A nanobody against a winged helix-turn-helix domain

The site posed a problem of mixed chemistry: acidic and basic side chains lay close together among small nonpolar ones, across helix, strand and loop, so a charge placed to suit one neighbour could repel the next. The target was a winged helix-turn-helix DNA-binding protein from Streptosporangiaceae, possibly a single domain of it. All structures and changes in binding described here were computed, and none was measured.

Target sequence: MTSDGDHPGRHSWTFLSNHAHVLACLDRDPDATMREVAAQVGITLRGVQAIVADLAREGYVHVERQGRRNHYTVLRDRPLRHPLERHASVGGLLGALRPEQAAHRADVG

Starting nanobody sequence: EVQLVESGGGLVQAGGSLRLSCVASGISVEDSALAWYRQPPGNERDWVATISRRVPLYADSVKGRFTVSRDNAKNTLYLQMNSLEPEDTATYYCWDEVNLIWGQGTLVTVSS

Predicted complex (target, then binder):
């Protein structure tokens, strides 16, 4: 129909929250700066800082200071938060988001 | 302004116990993710334990010997260290993973 599908603009919503997007960024690059994450997610630096604070507070990300940089560890074994999602793990969610869908592929990496 | 102040360090014999405190101001310990790190002489800071709103996490080297806890009323993070070994000798730091602030550190020396 049109080059933008059914709309003249961009998508008005996404399936996942920006918390999930930030988790995905940090899982792929544990040494990413918050500025780099903000650019990838498409939100402000302050927005990323708030999300990382939420994730750290709730035990989804471990933040370690390495020199003048942060190193992030996404806690992949933690269950998701919502009761509808609580049977699934962070690792399961992030695995589904990888470009190759790596559940049965040994060469992903 | 967020501040973290550690205390309770000292000299202890191998096999002994020691309890460290980290008093926070400018934040509520309940609303943060707080960690203990340690820096052995001449080495980098190593993660020891983290407490958040979920189950505490421990480095493998301290599991079963160290317990992290907090007292929300006193706004204080604790590290109970049991069965201390000379390899536990280090300056211990409190770290706020939310506000990205270090404490000043408290020295623990474990003698043989």
């Amino acid at each position: 129909m049109t080059s933008d599908g059914d709309h003249p603009g961009r998508h008005s919503w996404t399936f996942l929250s920006n918390h999930a997007h930030v988790l995905a960024c940090l899982d792929r690059d544990p040494d990413a700066t918050m500025r780099e994450v903000a650019a990838q997610v498409g939100i402000t630096l302050r927005g990323v800082q708030a999300i990382v604070a939420d994730l750290a507070r709730e035990g989804y990300v471990h933040v370690e200071r390495q020199g003048r940089r942060n190193h992030y560890t996404v806690l992949r074994d933690r269950p998701l938060r919502h009761p509808l999602e609580r049977h699934a793990s962070v690792g399961g969610l992030l695995g589904a988001l990888r470009p190759e869908q790596a559940a049965h592929r040994a060469d992903v990496g | 302004e967020v501040q973290l102040v550690e205390s309770g360090g000292g000299l202890v014999q191998a096999g002994g116990s020691l309890r460290l405190s980290c008093v926070a101001s400018g934040i509520s310990v309940e609303d943060s993710a707080l960690a203990w790190y340690r820096q052995p002489p001449g080495n980098e800071r190593d993660w020891v334990a983290t407490i958040s709103r979920r189950v505490p996490l421990y480095a493998d080297s301290v599991k079963g010997r160290f317990t992290v806890s907090r007292d929300n009323a006193k706004n204080t993070l604790y590290l109970q260290m049991n069965s201390l070994e000379p390899e536990d000798t280090a300056t211990y730091y409190c770290w706020d993973e939310v506000n990205l602030i270090w404490g000043q550190g408290t020295l623990v020396t474990v003698s043989s």

Residues are numbered sequentially along each chain, without an antibody numbering scheme. Each trial was compared with the incumbent, the best design up to that point, beginning with the starting nanobody.

Trial 1. The swap L100→K replaced a CDR3 leucine that only grazed the target's V63 and N70. If I had to sum up the predicted binding in a word, it would be worse. The variant had no reliable pose, so I can only infer that a charge was unwelcome beside a partly nonpolar surface. The starting design stayed.

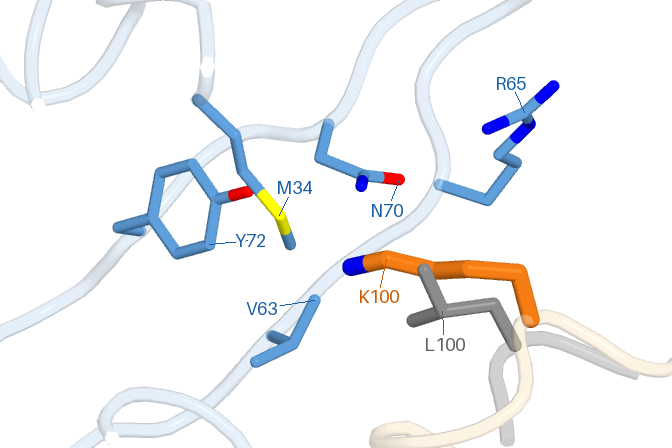
L100→K laid on the incumbent's pose near target M34, V63 and N70, with the old side chain gray, the new one orange and target residues blue. Each close-up shows one of several predicted models, with close polar atoms joined by dashes; only those that persist from model to model count as bonds in the text.

Trial 2. S32→G/A33→Y/R54→K altered CDR1 and CDR2. S32 had brushed the target's R57, and A33 had rested on its A56. R54 had hydrogen-bonded to target Y60 and the E58 backbone and lain against E58 and R78, near the like charges of R78 and R81. With these swaps, the predicted interaction was undermined, and no dependable pose emerged. Tyrosine may have been too large for the alanine's place, but the swaps could not be separated.

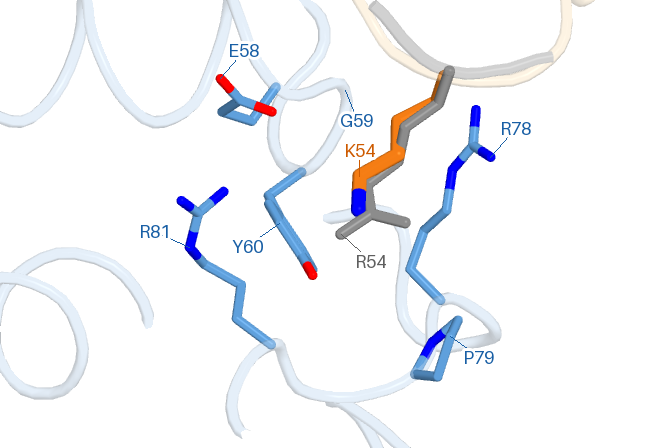
R54→K laid on the incumbent's pose near target E58, Y60, R78 and R81.

Trial 3. In S52→H/R54→W/W95→R, CDR2's S52 had skimmed the target from A56 to G59, and R54 had reached E58, Y60 and R78. CDR3's W95 had lain against target R65 and hydrogen-bonded to the V63 backbone. The computed consequence for complex formation was a loss, with the pose unresolved. One possible cause was that an arginine now stood where a ring had met the positive R65.

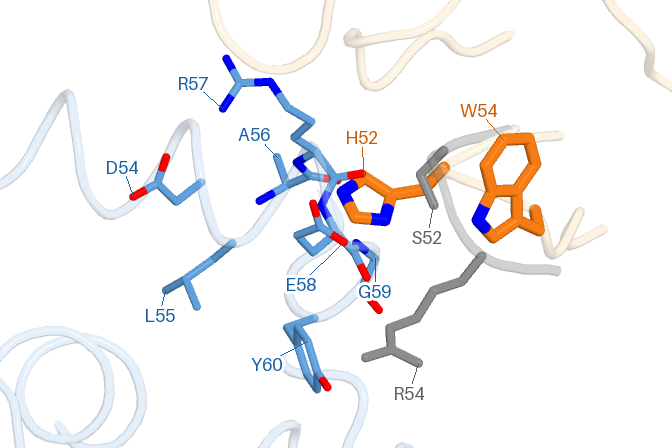
S52→H/R54→W laid on the incumbent's pose beside target A56 through Y60.

Trial 4. Next came R53→K/R54→H/L100→F. CDR2's R53 had formed a salt bridge with target E58 and a backbone hydrogen bond with R57, lying against both despite R57's like charge. R54 had sat near the positive R78 and R81, and L100 had made only glancing contact. Introducing the swaps gave an improvement in predicted binding, and this design became the incumbent.

K53 kept the salt bridge but left R57, H54 settled against target G59, L75 and R78, and F100 reached M34 and V63. Framework Y37 gained a hydrogen bond to the target's R65 backbone, while W95 lost its own to V63. Less repulsion and more nonpolar contact probably both helped, though this trial could not divide the credit.

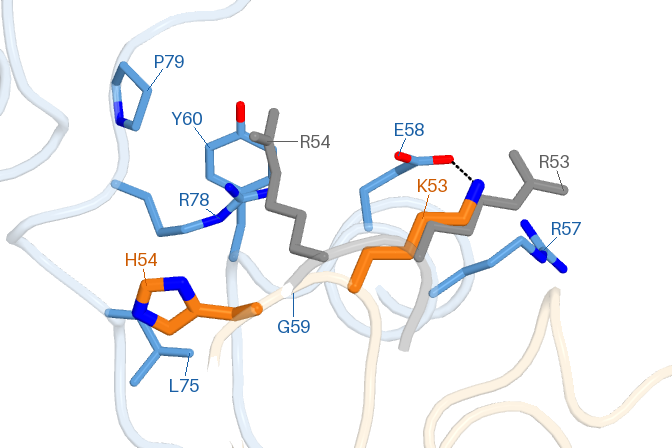
R53→K/R54→H with target R57, E58, G59, L75 and R78.

Trial 5. D31→Y/S32→Q/V98→D involved CDR1's D31, whose backbone had hydrogen-bonded to target R57, the lightly touching S32, and CDR3's V98, which had covered target A53, A56 and R57. In a phrase, predicted binding was far worse. No trustworthy pose was found. I suspected the cost of pressing a carboxylate against alanine methyl groups, although the CDR1 swaps could have contributed.

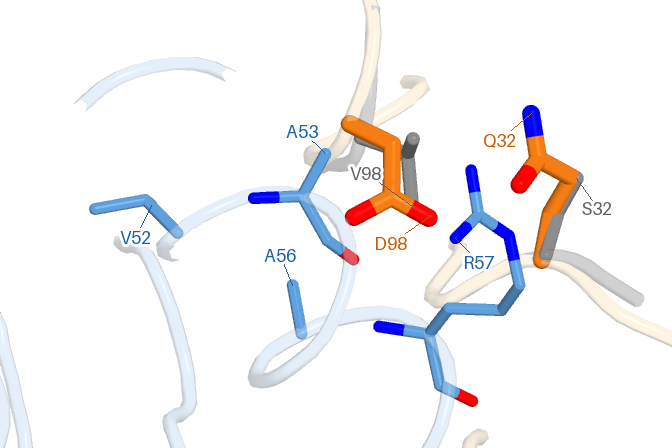
S32→Q/V98→D laid on the incumbent's pose near target A53, A56 and R57.

Trial 6. E97→A shortened a CDR3 glutamate that had hydrogen-bonded to target H62 and the V63 backbone, and had also leaned on V63. Owing to this swap, the predicted interaction was greatly reinforced, and A97 was carried forward.

The alanine itself scarcely reached V63. Elsewhere, Y37 closed onto target R65 and K53 made both packing contact and a backbone hydrogen bond with R57, while V98 left A56 and F100 left V63. Burying a carboxylate requires stripping away its water, and the glutamate's hydrogen bonds may not have repaid that cost. Its removal may also have let the nanobody seat more comfortably.

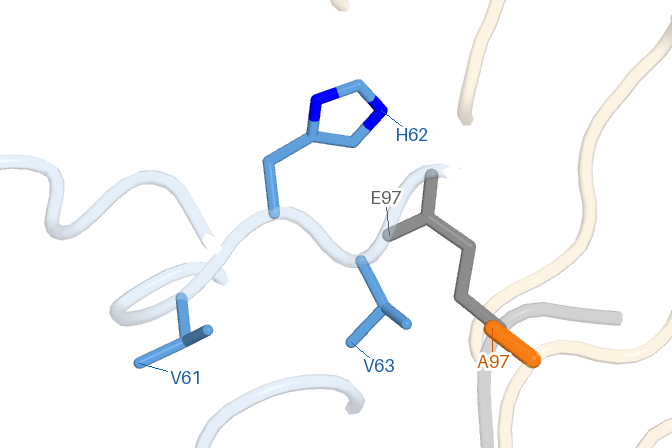
E97→A beside target V61, H62 and V63.

Trial 7. In E30→S/H54→Y/F100→L, CDR1's E30 had no persistent target contact. H54 had lain against target G59 and R78, hydrogen-bonding to the latter, and F100 had rested on M34. For complex formation, the prediction was a loss, so the incumbent stood. S30 remained out of contact, Y54 added L75 but lacked the hydrogen bond, and L100 merely grazed N70. Losing either the R78 bond or the M34 contact could have been responsible.

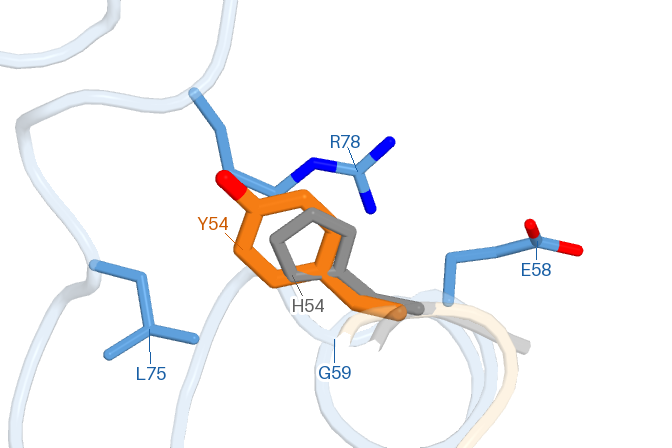
H54→Y with target G59, L75 and R78.

Trial 8. F100→A removed the ring that had rested on the target's M34. With alanine introduced, predicted binding declined sharply, and the pose became uncertain. Methionine sits well against aromatic rings, and a methyl group presumably could not span the gap. This single swap pointed to the phenylalanine as an anchor.

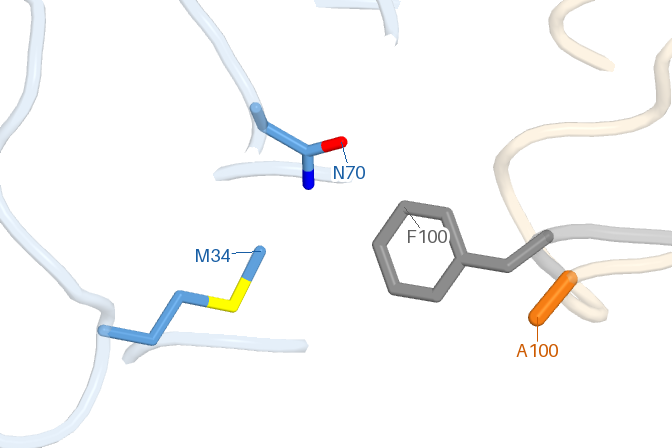
F100→A laid on the incumbent's pose near target M34 and N70.

Trial 9. L57→I moved the branch point of a CDR2 side chain that had leaned on target H62. My word for the modelled binding would be worse. Isoleucine still touched H62, so the contacts did not explain the difference, and leucine was retained.

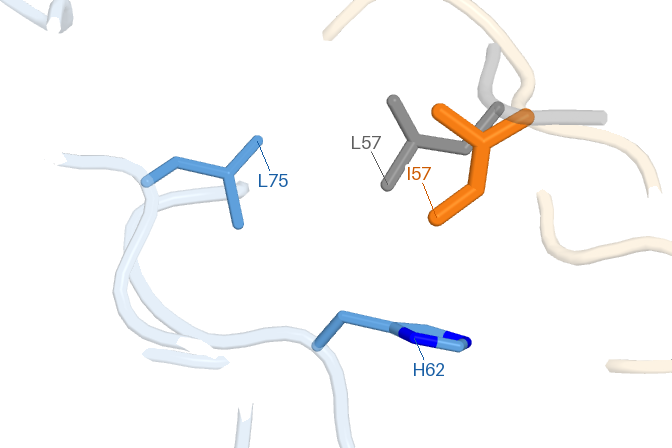
L57→I with target H62 and L75.

Trial 10. D31→G/S52→R/L57→I changed the residue whose backbone had bonded to target R57, the serine skimming A56 to G59, and the leucine on H62. Because of these swaps, the computed interaction was severely undermined, and no credible pose remained. I57 had already been unfavourable alone. A bulky arginine beside the helix end or a more flexible CDR1 may have added to the damage.

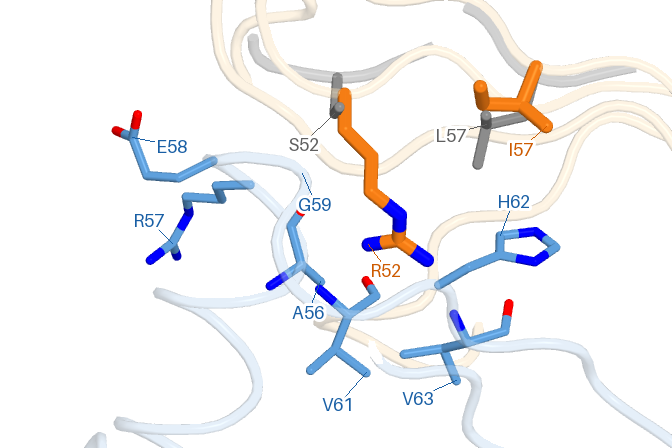
S52→R/L57→I laid on the incumbent's pose near target R57, E58, G59 and H62.

Trial 11. E30→S, on its own, replaced the CDR1 glutamate that had no lasting contact with the target. It made essentially no difference to predicted complex formation, and the incumbent kept E30. Serine also stayed clear of the target, suggesting that the loss in trial 7 came from the other swaps.

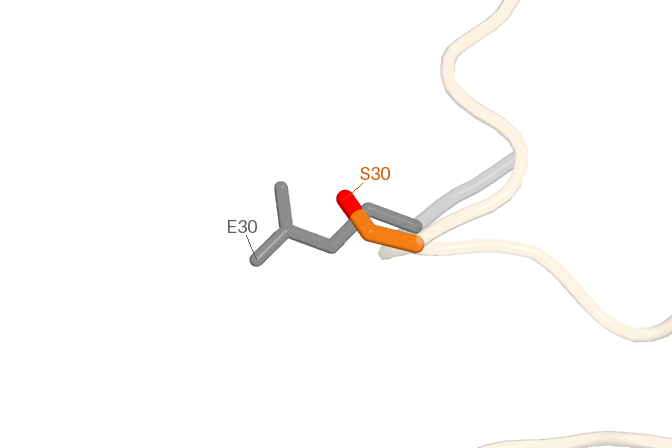
E30→S, with no target residue close enough to be drawn.

Trial 12. In T50→S/V98→I, CDR2's T50 had both hydrogen-bonded to and pressed against target H62, and V98 had lain on A53 and R57. Introducing the pair improved predicted binding, making this the new incumbent. S50 preserved the hydrogen bond without the packing, and I98 met the same residues as valine. Its extra carbon may have covered the helix more fully, or serine may have eased crowding at H62, but neither swap was tried alone.

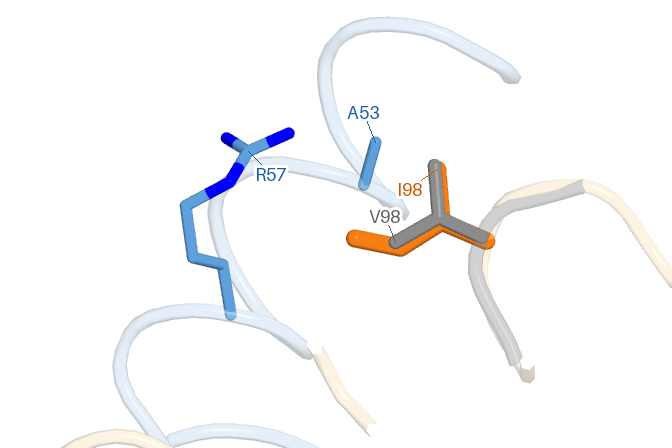
V98→I against target A53 and R57.

Trial 13. F100→L exchanged the ring on target M34 for the starting design's leucine. Summed up, binding was predicted to be much worse. L100 just brushed N70 and missed M34, and over in CDR2, H54 lost its contact with target G59 and its hydrogen bond to R78. Hydrophobicity alone seemed insufficient here: the ring's reach and flat face may have steadied the whole pose.

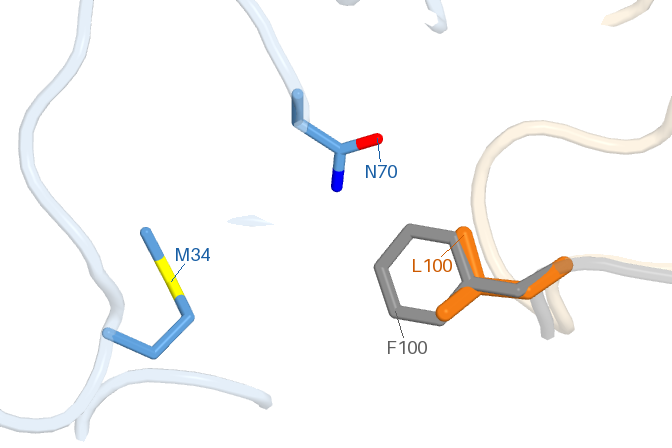
F100→L with target M34 and N70.

Trial 14. D31→E/W95→N lengthened the residue whose backbone had bonded to target R57 and replaced the tryptophan lying on V63 and R65. As a result, the modelled interaction was badly weakened, with no well-defined pose. Because a backbone bond need not depend on its side chain, I thought the lost indole the likelier cause, though it was not isolated.

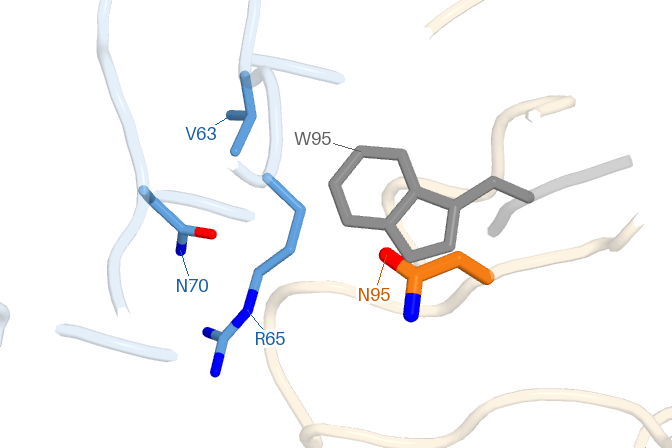
W95→N near target V63, R65 and N70.

Trial 15. A33→L/W95→L/I98→L put leucine in place of the alanine on target A56, the tryptophan on V63 and R65, and the isoleucine on A53 and R57. The predicted consequence for the complex was a large loss, and the nanobody could not be placed reliably. All these positions remained nonpolar, which suggested that size and shape mattered at one or more of them.

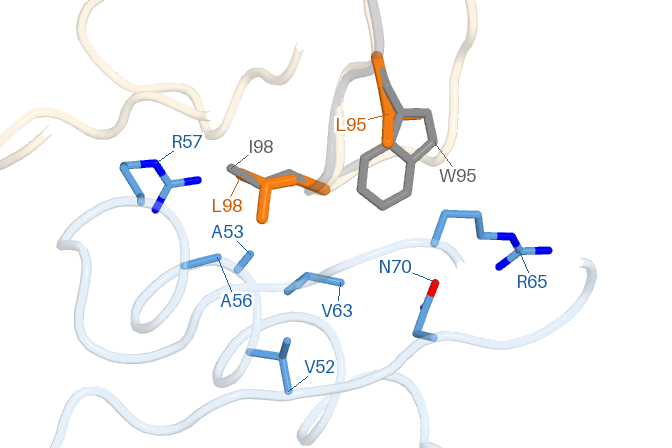
W95→L/I98→L laid on the incumbent's pose near target A53, R57, V63 and R65.

Trial 16. S52→D put a charge on the CDR2 position that had skimmed target A56, R57, E58 and G59. Its introduction brought a steep decline in predicted binding and left no convincing pose. A carboxylate there would probably face E58 and the carbonyl oxygens at the helix end. Together with the histidine and arginine variants, this suggested a space suited to something small and neutral.

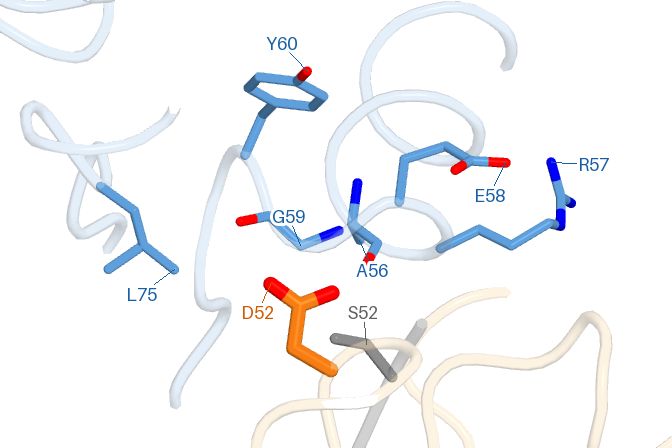
S52→D laid on the incumbent's pose beside target A56, R57, E58 and G59.

Trial 17. S50→T/K53→R/H54→K was confined to CDR2. S50 had hydrogen-bonded to target H62, K53 had engaged R57 and formed the salt bridge with E58, and H54 had touched G59 and bonded to R78. I would sum up the predicted binding as far worse. T50 kept the hydrogen bond and pressed on H62 again. R53 kept lysine's contacts but brought its charge close to R57, and K54 retained only packing on R78. Positive charge beside the target's arginines was a plausible cause, though undoing S50 may also have counted.

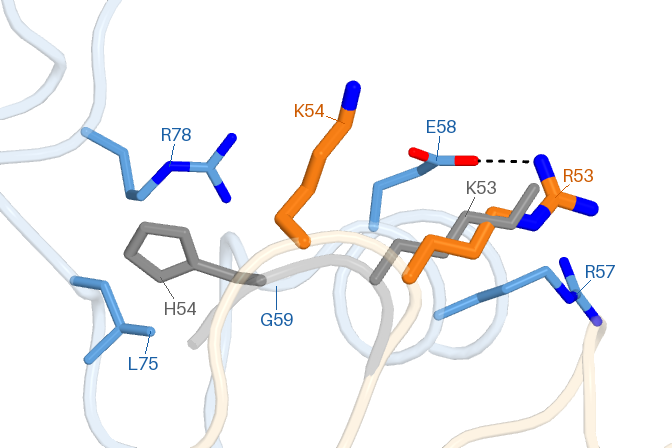
K53→R/H54→K with target R57, E58, G59 and R78.

Trial 18. S32→D replaced the CDR1 serine that had lightly touched target R57. Due to this swap, the predicted interaction was strongly undermined. Aspartate still only grazed R57, forming no salt bridge, and K53 lost its packing on that arginine. Another acid beside the nanobody's E30 and D31 may have disturbed the loop, but the contacts did little to explain so large a change.

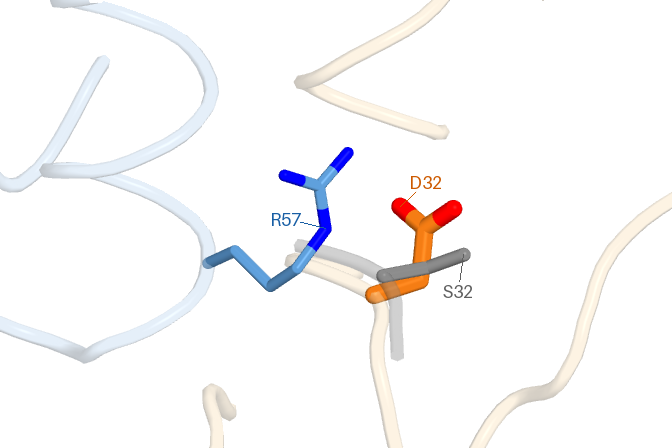
S32→D beside target R57.

Trial 19. In D31→S/A33→N/F100→G, D31 had supplied the backbone bond to target R57, A33 had rested on A56, and F100 had lain on M34. The computed effect on complex formation was a heavy loss. S31 kept the backbone bond, and N33 stayed on A56 and added a hydrogen bond to its backbone. G100, however, had no lasting contact, and H54 again lost G59 and its bond to R78. The resemblance to trial 13 made the missing ring the main suspect.

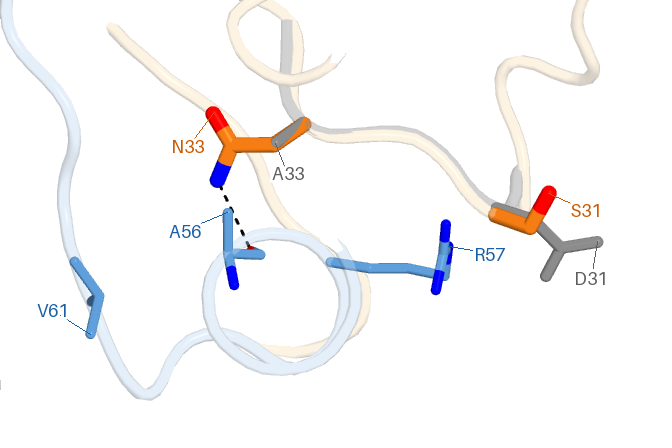
D31→S/A33→N with target A56, R57 and V61.

The best design overall was that of trial 12, carrying T50→S/R53→K/R54→H/E97→A/V98→I/L100→F. It was predicted to bind far better than the start, with a confidently modelled interface.

Final nanobody sequence: EVQLVESGGGLVQAGGSLRLSCVASGISVEDSALAWYRQPPGNERDWVASISKHVPLYADSVKGRFTVSRDNAKNTLYLQMNSLEPEDTATYYCWDAINFIWGQGTLVTVSS

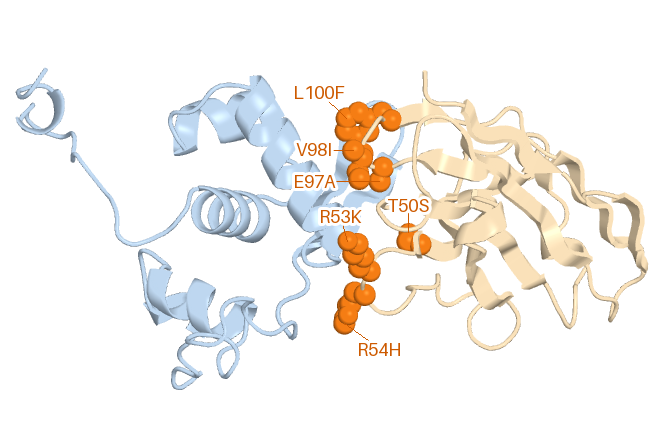
The whole final complex, with the target pale blue, the nanobody pale orange and the side chains that differ from the start as orange spheres.

The clearest preferences in the predictions were in CDR3: an aromatic ring at nanobody position 100 to reach target M34, and a small, uncharged residue at 97, even at the price of hydrogen bonds. Along the target's helix, they favoured a branched nonpolar side chain at 98 over A53 and R57, alanine at 33 on A56, and a CDR1 backbone bond to R57. In CDR2, they favoured lysine at 53 for E58, histidine at 54 for G59 and R78, and a small hydroxyl at 50 with leucine at 57 for H62. Support for positions 33, 50, 53, 54 and 98 came only from combined swaps. The nanobody's aromatics Y37, W47, W95 and W102 covered the target's strand from H62 to R65, although only W95 was varied, and never alone.

The predictions argued against acids at nanobody positions 32, 52 and 97, isoleucine at 57, and anything smaller than phenylalanine at 100. Less directly, they discouraged bulk at 52, replacing W95, and positive charge close to the target's R57 or R78.